Fitting a minibinder to a helical surface of a DapH/DapD/GlmU-related protein

A helix that displays greasy side chains among lysines, with arginines nearby, poses a mixed chemical problem. A binder has to cover the nonpolar surface closely while leaving the charged groups either in water or paired with a partner. This was the problem at the site chosen on a DapH/DapD/GlmU-related protein from Bacillota, whose sequence here may represent just one domain. Every structure and binding outcome below was computed, and none was measured at the bench.

Target sequence: MKQIYSPSEFILNVKNLLYTKIFWPKARLIRRPFYIRGKSNLNYGIGFTVGYYCRFEIYQQSSTSFGSLQIGENCKFGDRVHISSIDNILIGDNCLLASNILITDNEHGSYNGKNQSSPYEIPDNRKLFSSPVKIGKNCWIGENVVILPGTTIGDGVIVGANSVVKGKFEENTIIAGAPAKVLKIFDKEKKIWKKVSEL

Starting design, an 88-residue minibinder: MKVEDLTGEDSFILLVTLTFNGVEESEAVIPPKDISFDDFVDNFAGLLEEEFDIDDDDDFEVIFTVNDYKVTIYRDDDGDLEVEVEKQ

Predicted structure:
Amino acid sequence: MKQIYSPSEFILNVKNLLYTKIFWPKARLIRRPFYIRGKSNLNYGIGFTVGYYCRFEIYQQSSTSFGSLQIGENCKFGDRVHISSIDNILIGDNCLLASNILITDNEHGSYNGKNQSSPYEIPDNRKLFSSPVKIGKNCWIGENVVILPGTTIGDGVIVGANSVVKGKFEENTIIAGAPAKVLKIFDKEKKIWKKVSEL
Amino acid sequence: MKVEDLTGEDSFILLVTLTFNGVEESEAVIPPKDISFDDFVDNFAGLLEEEFDIDDDDDFEVIFTVNDYKVTIYRDDDGDLEVEVEKQ
């Protein structure tokens, strides 16, 4: 379907294309405003596309190491996507991320296992913990999703809108909820999505 | 005339003026030193044709001002985007 632009919207698109080809040569379209910290530690593939008001932050982890953000080919991001990396975040090829998504590999404090952070400590003083995040190829991540430290999402996963995702999720599943759970698994032989409740 | 003959210096200010159907906006850019302006303008004109549908009756123009030169991308009579270079 052909898009109809107001004159001002058309000019904005052309300005963003100009900016993209000057400063982001492998990208398809970088829509501004776009906040990037640690761009030298971002590896992005051909076809990289972002919406408006995205914020990608790659922080220095120590005096000798930085966080890492690796984005595969043909990945497209909606508006207001926030990625915070102090460790390592990997997104595979051909992913579609909607708007208002948070992906983070770090958090203030630890709340599992031994040596947990006390609720009586000032949050900003708590030790920063990190655990890598991996998203496979061909994933579709819905609007308002939060992906938390240590999450691994296999290839071909669909994440329902408004989900909070933590843990490991196998390929070719549909997951949703807060906390997210597997709702459907794709049956390759029958070419259908089967509900987990019917297995 | 090759666009690269316009950029005998290590860095330059690129003033871009965009016109579309009664709206005109400008932006100044200082490109990285290793950009070939000649290649950039040709590639950008092609990308405009790929990414946008510009109707025959649309008022459309992109003007780059570089030193003494004005480089214009406009729609020719056949509907194709063309590049024109002028010394001012």

In the starting model, the binder cradled the helical stretch from target P7 to F23 with its first three strands, its first helix and the connecting loops. Binder V16, L18 and F20 ran along strand 1, and V23, E25, E27 and V29 along strand 2, while F40, F44, L47, L48 and E51 came from the helix. Both chains had a leucine at position 18, so the two need to be kept apart. Each step made one change to the working design, the best so far, and was judged against it. Changes always refer to the binder.

1. F52N, in the loop after the binder's helix, decreased predicted affinity. The phenylalanine had lain against target F10, N13 and V14, a largely nonpolar patch well suited to an aromatic ring. With asparagine there, the binder could no longer be placed reliably on the target. A small polar amide probably could not replace the ring's broad surface, and the starting design was retained.

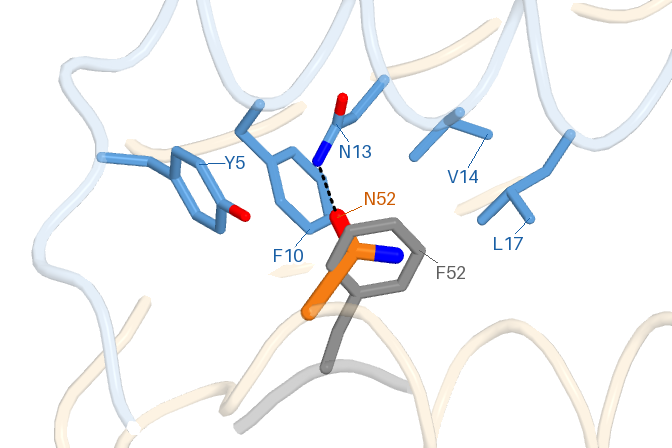
The F52N site near target F10, N13 and V14, with the old side chain in gray, the new one in orange and target residues in blue. Each close-up shows one of several predicted models, with close polar atoms joined by dashes; only those that persist from model to model count as bonds in the text.

2. L18I, on strand 1, produced a large increase in predicted affinity. Leucine and isoleucine both met target I11, V14 and K15, so the identity of the partners did not explain the gain. Isoleucine branches at the beta carbon and favors strand geometry, and it may have steadied the sheet or fitted the same surface more closely. The change entered the working design.

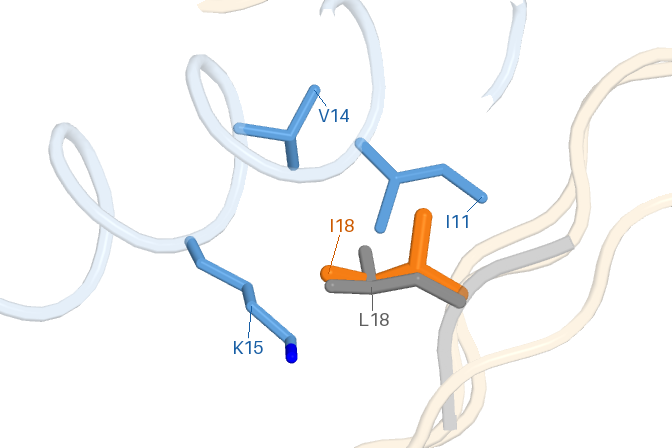
L18I beside target I11, V14 and K15.

3. E51P, in the binder's helix, was predicted to be strongly deleterious. The glutamate had touched target L17 and formed a salt bridge with target R28, whereas the proline variant had no dependable docked arrangement. Proline removes the charge, lacks a backbone amide hydrogen and tends to distort helices, and this step could not separate those effects. E51 stayed.

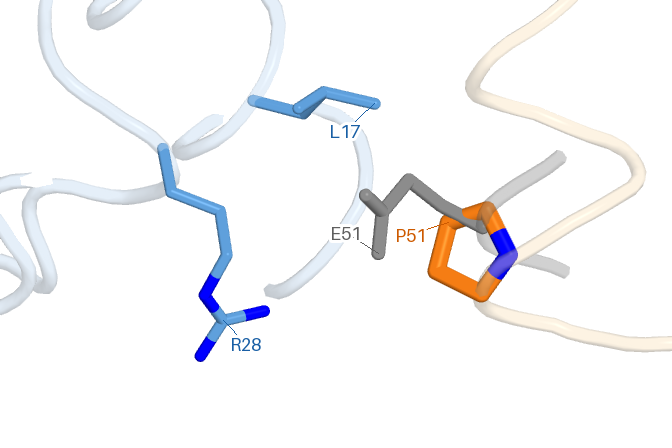
E51P with target L17 and R28.

4. E51L also brought a large decrease in predicted affinity. The glutamate's contacts with target L17 and R28 again gave way to a complex that could not be modelled with confidence. Leucine is comfortable in a helix, so backbone strain alone was an unlikely account of this position. A nonpolar side chain may simply have been a poor neighbor for the arginine, and the change was dropped.

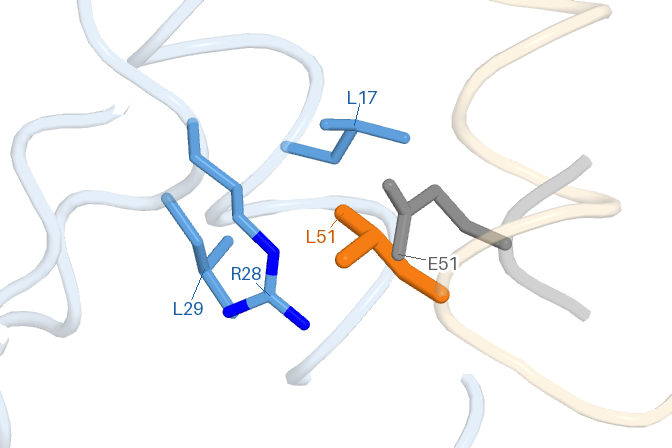
E51L near target L17, R28 and L29.

5. S26W, on strand 2, was predicted to be neutral. The serine had only grazed target K15, and the much larger tryptophan did no more. Side chains alternate sides along a strand, and since binder E25 and E27 both faced the target, position 26 probably pointed mostly away. The added bulk found no new partner, and serine was kept.

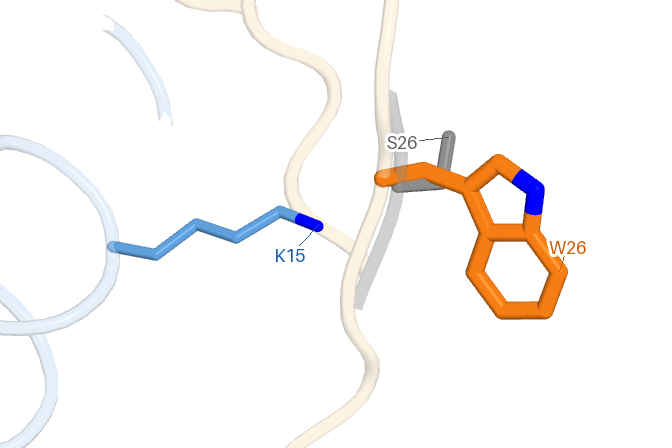
S26W and target K15.

6. P32A, in the loop after strand 2, was expected to hurt binding badly. The proline had rested against target F23, and with alanine the binder's position became uncertain. Proline rings sit well on aromatic faces and also restrain the backbone, so either property might have mattered in this version of the design. With no reliable structure to inspect, the cause remained unclear. P32 was retained.

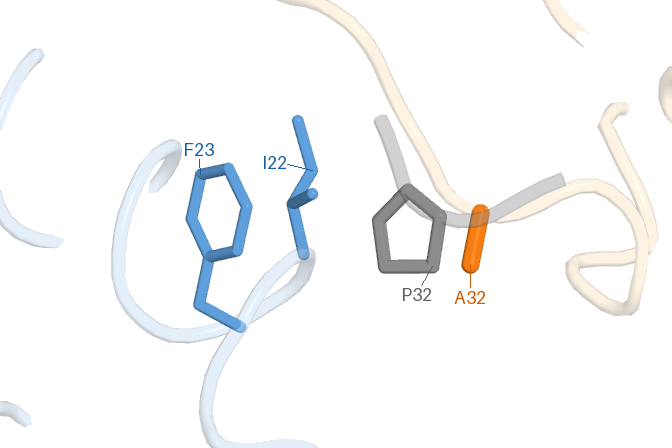
P32A next to target I22 and F23.

7. V29F, on strand 2, increased predicted affinity. Valine had touched target I22 and F23. The phenylalanine kept I22, gave up F23 and reached target L18 and Y19, one helical turn back. The larger ring plausibly covered this aliphatic and aromatic surface more fully than valine could. F29 joined I18 in the working design.

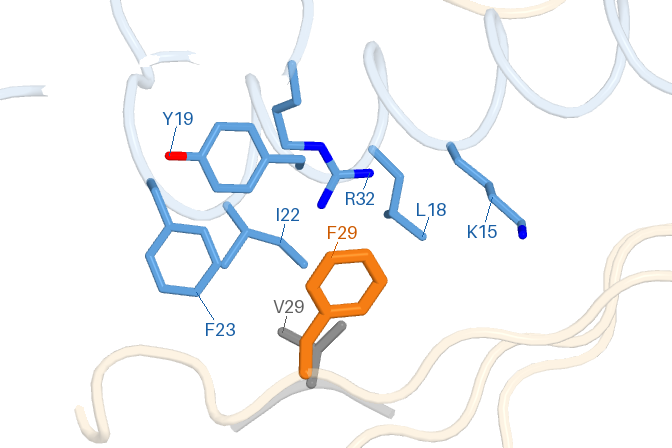
V29F among target L18, Y19, I22 and F23.

8. With E25F, also on strand 2, predicted affinity decreased sharply. The glutamate had done two jobs, lying against target I11 while its carboxylate paired with target K15. The phenylalanine variant yielded no trustworthy binding geometry. A ring might have suited the isoleucine, but it could not offset the lysine's charge and may have crowded the site. The working design kept E25.

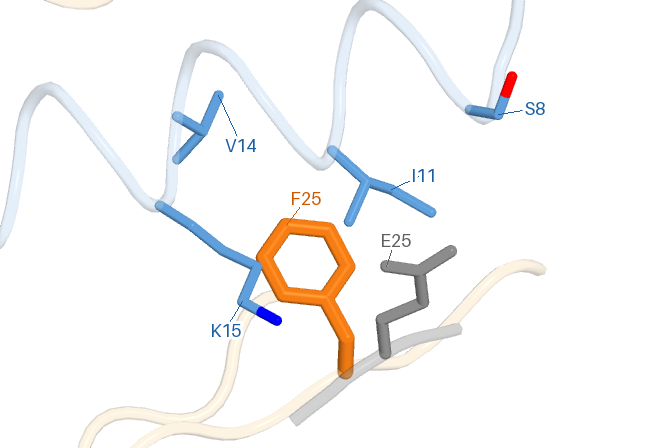
E25F near target I11, V14 and K15.

9. E51D was predicted to be neutral. In the current working design the glutamate's contact was its salt bridge to target R28, and the shorter aspartate made no persistent contact with the target. The direct bridge was therefore dispensable in this setting. Taken with the leucine and proline results, this suggested that an acidic, or at least polar, group near the arginine mattered more than an exact pairing. With nothing gained, glutamate remained.

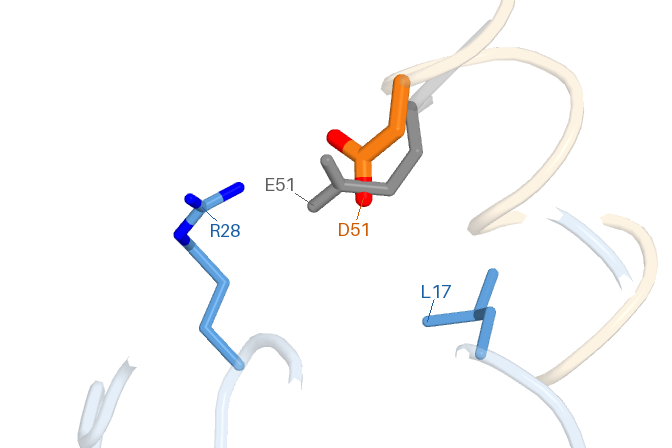
E51D with target L17 and R28.

10. F64Y, on strand 3, was expected to hurt. Both rings contacted target L18, and binder F44 picked up target V14 in the variant, so lost contacts did not account for the result. One possibility was that the tyrosine hydroxyl sat in nonpolar surroundings, shedding water without finding a hydrogen-bond partner. The change was not carried forward.

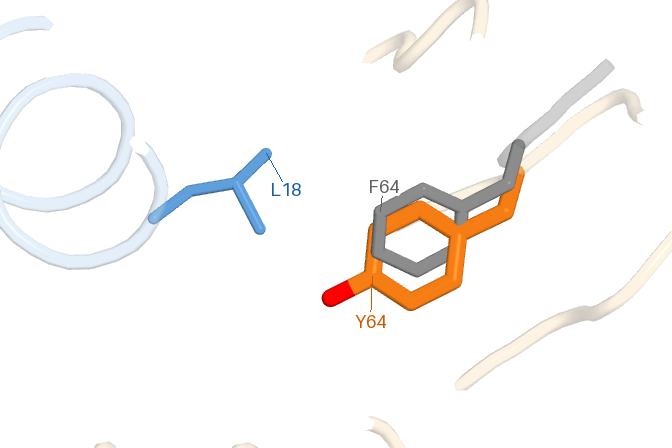
F64Y beside target L18.

11. F29E lowered predicted affinity. The glutamate held on to target I22 and made a new salt bridge with target R32, but it lost the ring's contacts with target L18 and Y19. An exposed ion pair has to compete with water, and this one apparently repaid less than the nonpolar cover it cost. Phenylalanine, the best of the residues tried here, stayed in place.

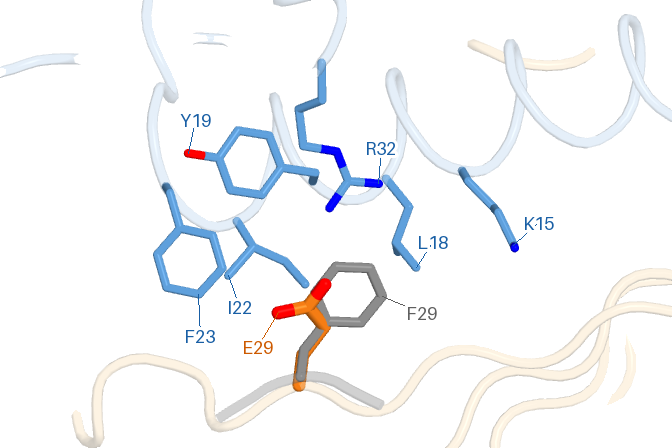
F29E among target L18, Y19, I22 and R32.

12. I18Q was predicted to be deleterious. The glutamine still touched target I11 and V14 and added a hydrogen bond to the backbone of I11, but it lost the isoleucine's contact with target K15. Elsewhere, binder F44 gained target V14. A helical backbone already satisfies most of its own hydrogen bonds, so the new one probably offered little in return for burying an amide. Isoleucine was kept.

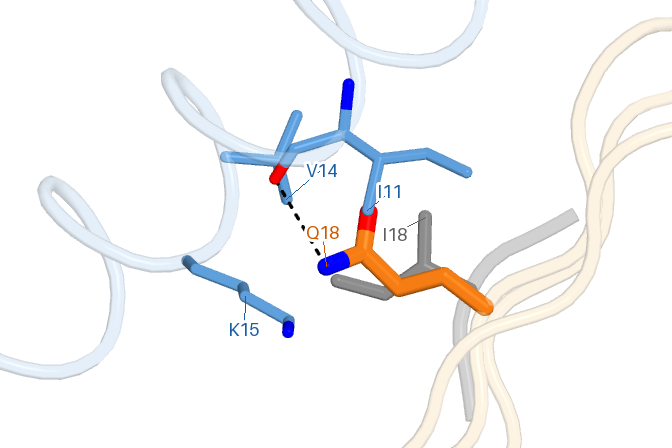
I18Q against target I11, V14 and K15.

13. L47F, in the binder's helix, left predicted affinity essentially unchanged. The phenylalanine leaned on target K21 as the leucine had, and binder E51 added close contact with target R28 to its salt bridge. A flexible lysine can accommodate neighbors of different shapes, which may be why the ring was tolerated without being rewarded. The working design did not change.

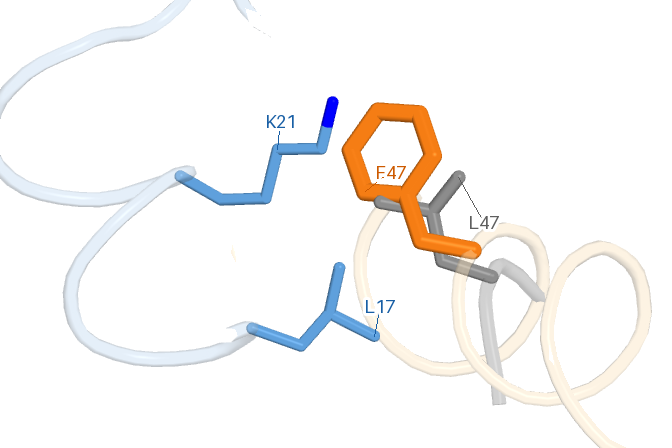
L47F near target L17 and K21.

14. E51P, now made in the design carrying F29, decreased predicted affinity. The salt bridge to target R28 disappeared and the proline had no lasting target contact, although binder F44 gained target V14. The penalty was milder than in step 3, perhaps because F29 helped hold the complex together. Since aspartate had lost the same bridge harmlessly, the likelier causes were the missing charge or a disturbed helix. E51 was again retained.

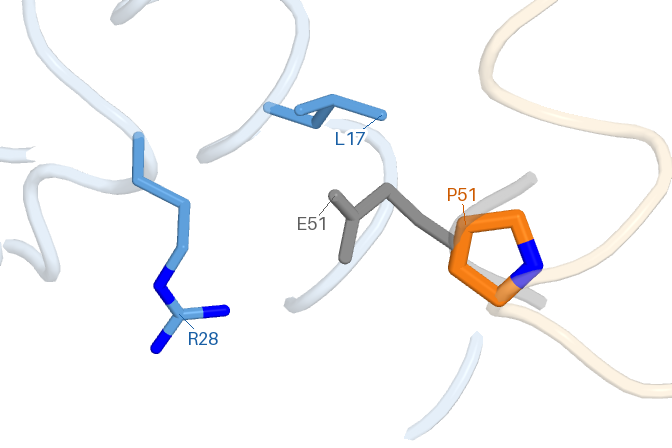
E51P in the F29-containing design, with target L17 and R28.

15. F20W, on strand 1, was predicted to be highly deleterious. Tryptophan met the same target residues as phenylalanine, P7, F10 and I11, so the contacts gave no direct explanation. The bulkier indole may have fitted poorly among them, or held the rest of the binder away from its best position. F20 stayed.

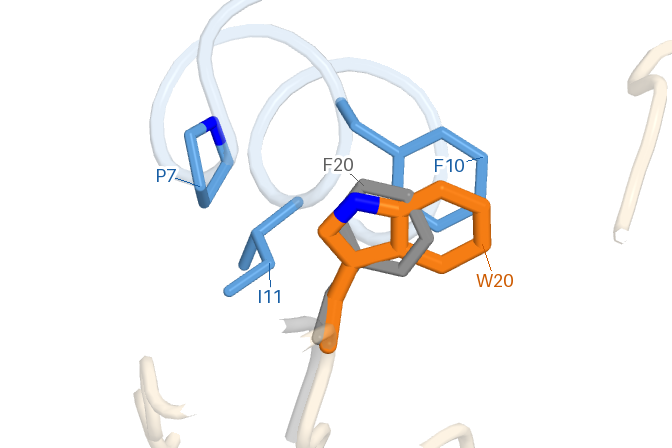
F20W against target P7, F10 and I11.

16. P32K was expected neither to help nor to hurt. Unlike the proline, the lysine did not stay in contact with target F23, and binder P31 replaced binder I35 against target I22, suggesting that the loop had shifted. Proline was thus not indispensable, despite the large penalty for alanine in step 6. The arrival of F29 nearby may have made the loop less critical, but side chain and background both differed between the two steps. The working design kept P32.

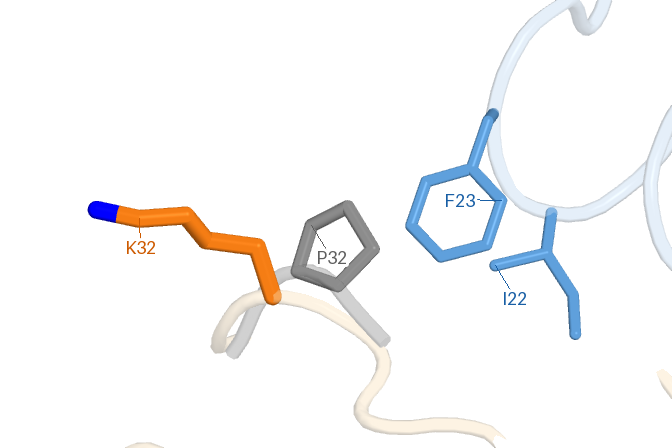
P32K next to target I22 and F23.

17. L47A was predicted to be beneficial. The leucine had contacted target K21, whereas the alanine met target L17. Other contacts moved too: binder I18 gained target L18, binder P31 gained target I22 and binder F44 gained target V14, while binder F64 lost target L18. Leucine and phenylalanine had performed alike here, so both may have acted as spacers, with the small, helix-favoring alanine letting the surfaces settle together. The F44 contact had also appeared in poorer variants and could not explain the gain alone. The change was adopted.

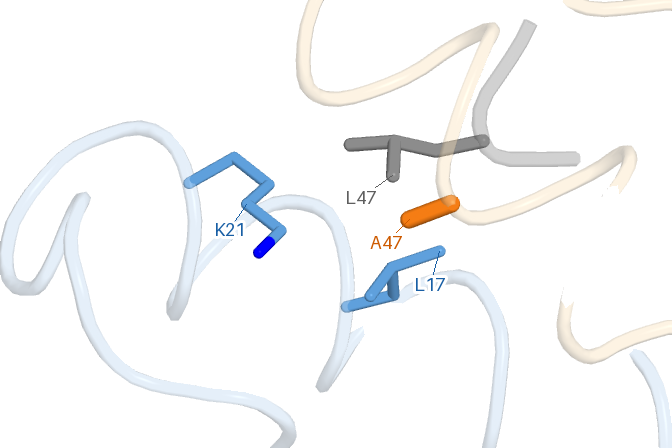
L47A near target L17 and K21.

The best design of the run combined L18I, V29F and L47A. Its predicted affinity was far higher than that of the starting design, and its interface was modelled with confidence.

Final design: MKVEDLTGEDSFILLVTITFNGVEESEAFIPPKDISFDDFVDNFAGALEEEFDIDDDDDFEVIFTVNDYKVTIYRDDDGDLEVEVEKQ

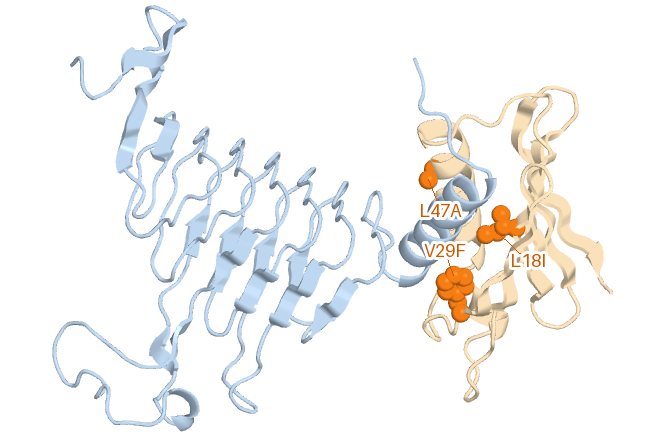
The whole final complex, with the target in pale blue, the binder in pale orange and the side chains that differ from the start as orange spheres.

Taken together, the predictions favored close nonpolar cover along the target helix, with each side chain sized to its place. Binder position 18 did best with isoleucine against target I11, V14, K15 and L18. Phenylalanine was preferred at binder position 20 against target P7, F10 and I11, at 52 against target F10, N13, V14 and L17, and at 29 against target L18, Y19 and I22. Binder F40 and F44 covered much of the remaining surface but were never varied. At binder position 47, facing target L17, alanine outperformed larger residues.

Around that core, the predictions favored acids near the target's basic groups: binder E25 by target K15, and glutamate or aspartate at binder position 51 near target R28. Binder E27 paired with target R32 but went untested. They disfavored nonpolar residues at binder positions 25 and 51, polar replacements at 18, 29 and 52, proline at 51 in the helix, and enlarging the rings at 20 and 64. Proline remained the cautious choice at 32, where lysine was tolerated in one background and alanine was costly in another. Neither the new hydrogen bond at 18 nor the new salt bridge at 29 was predicted to be worth the hydrophobic fit it displaced.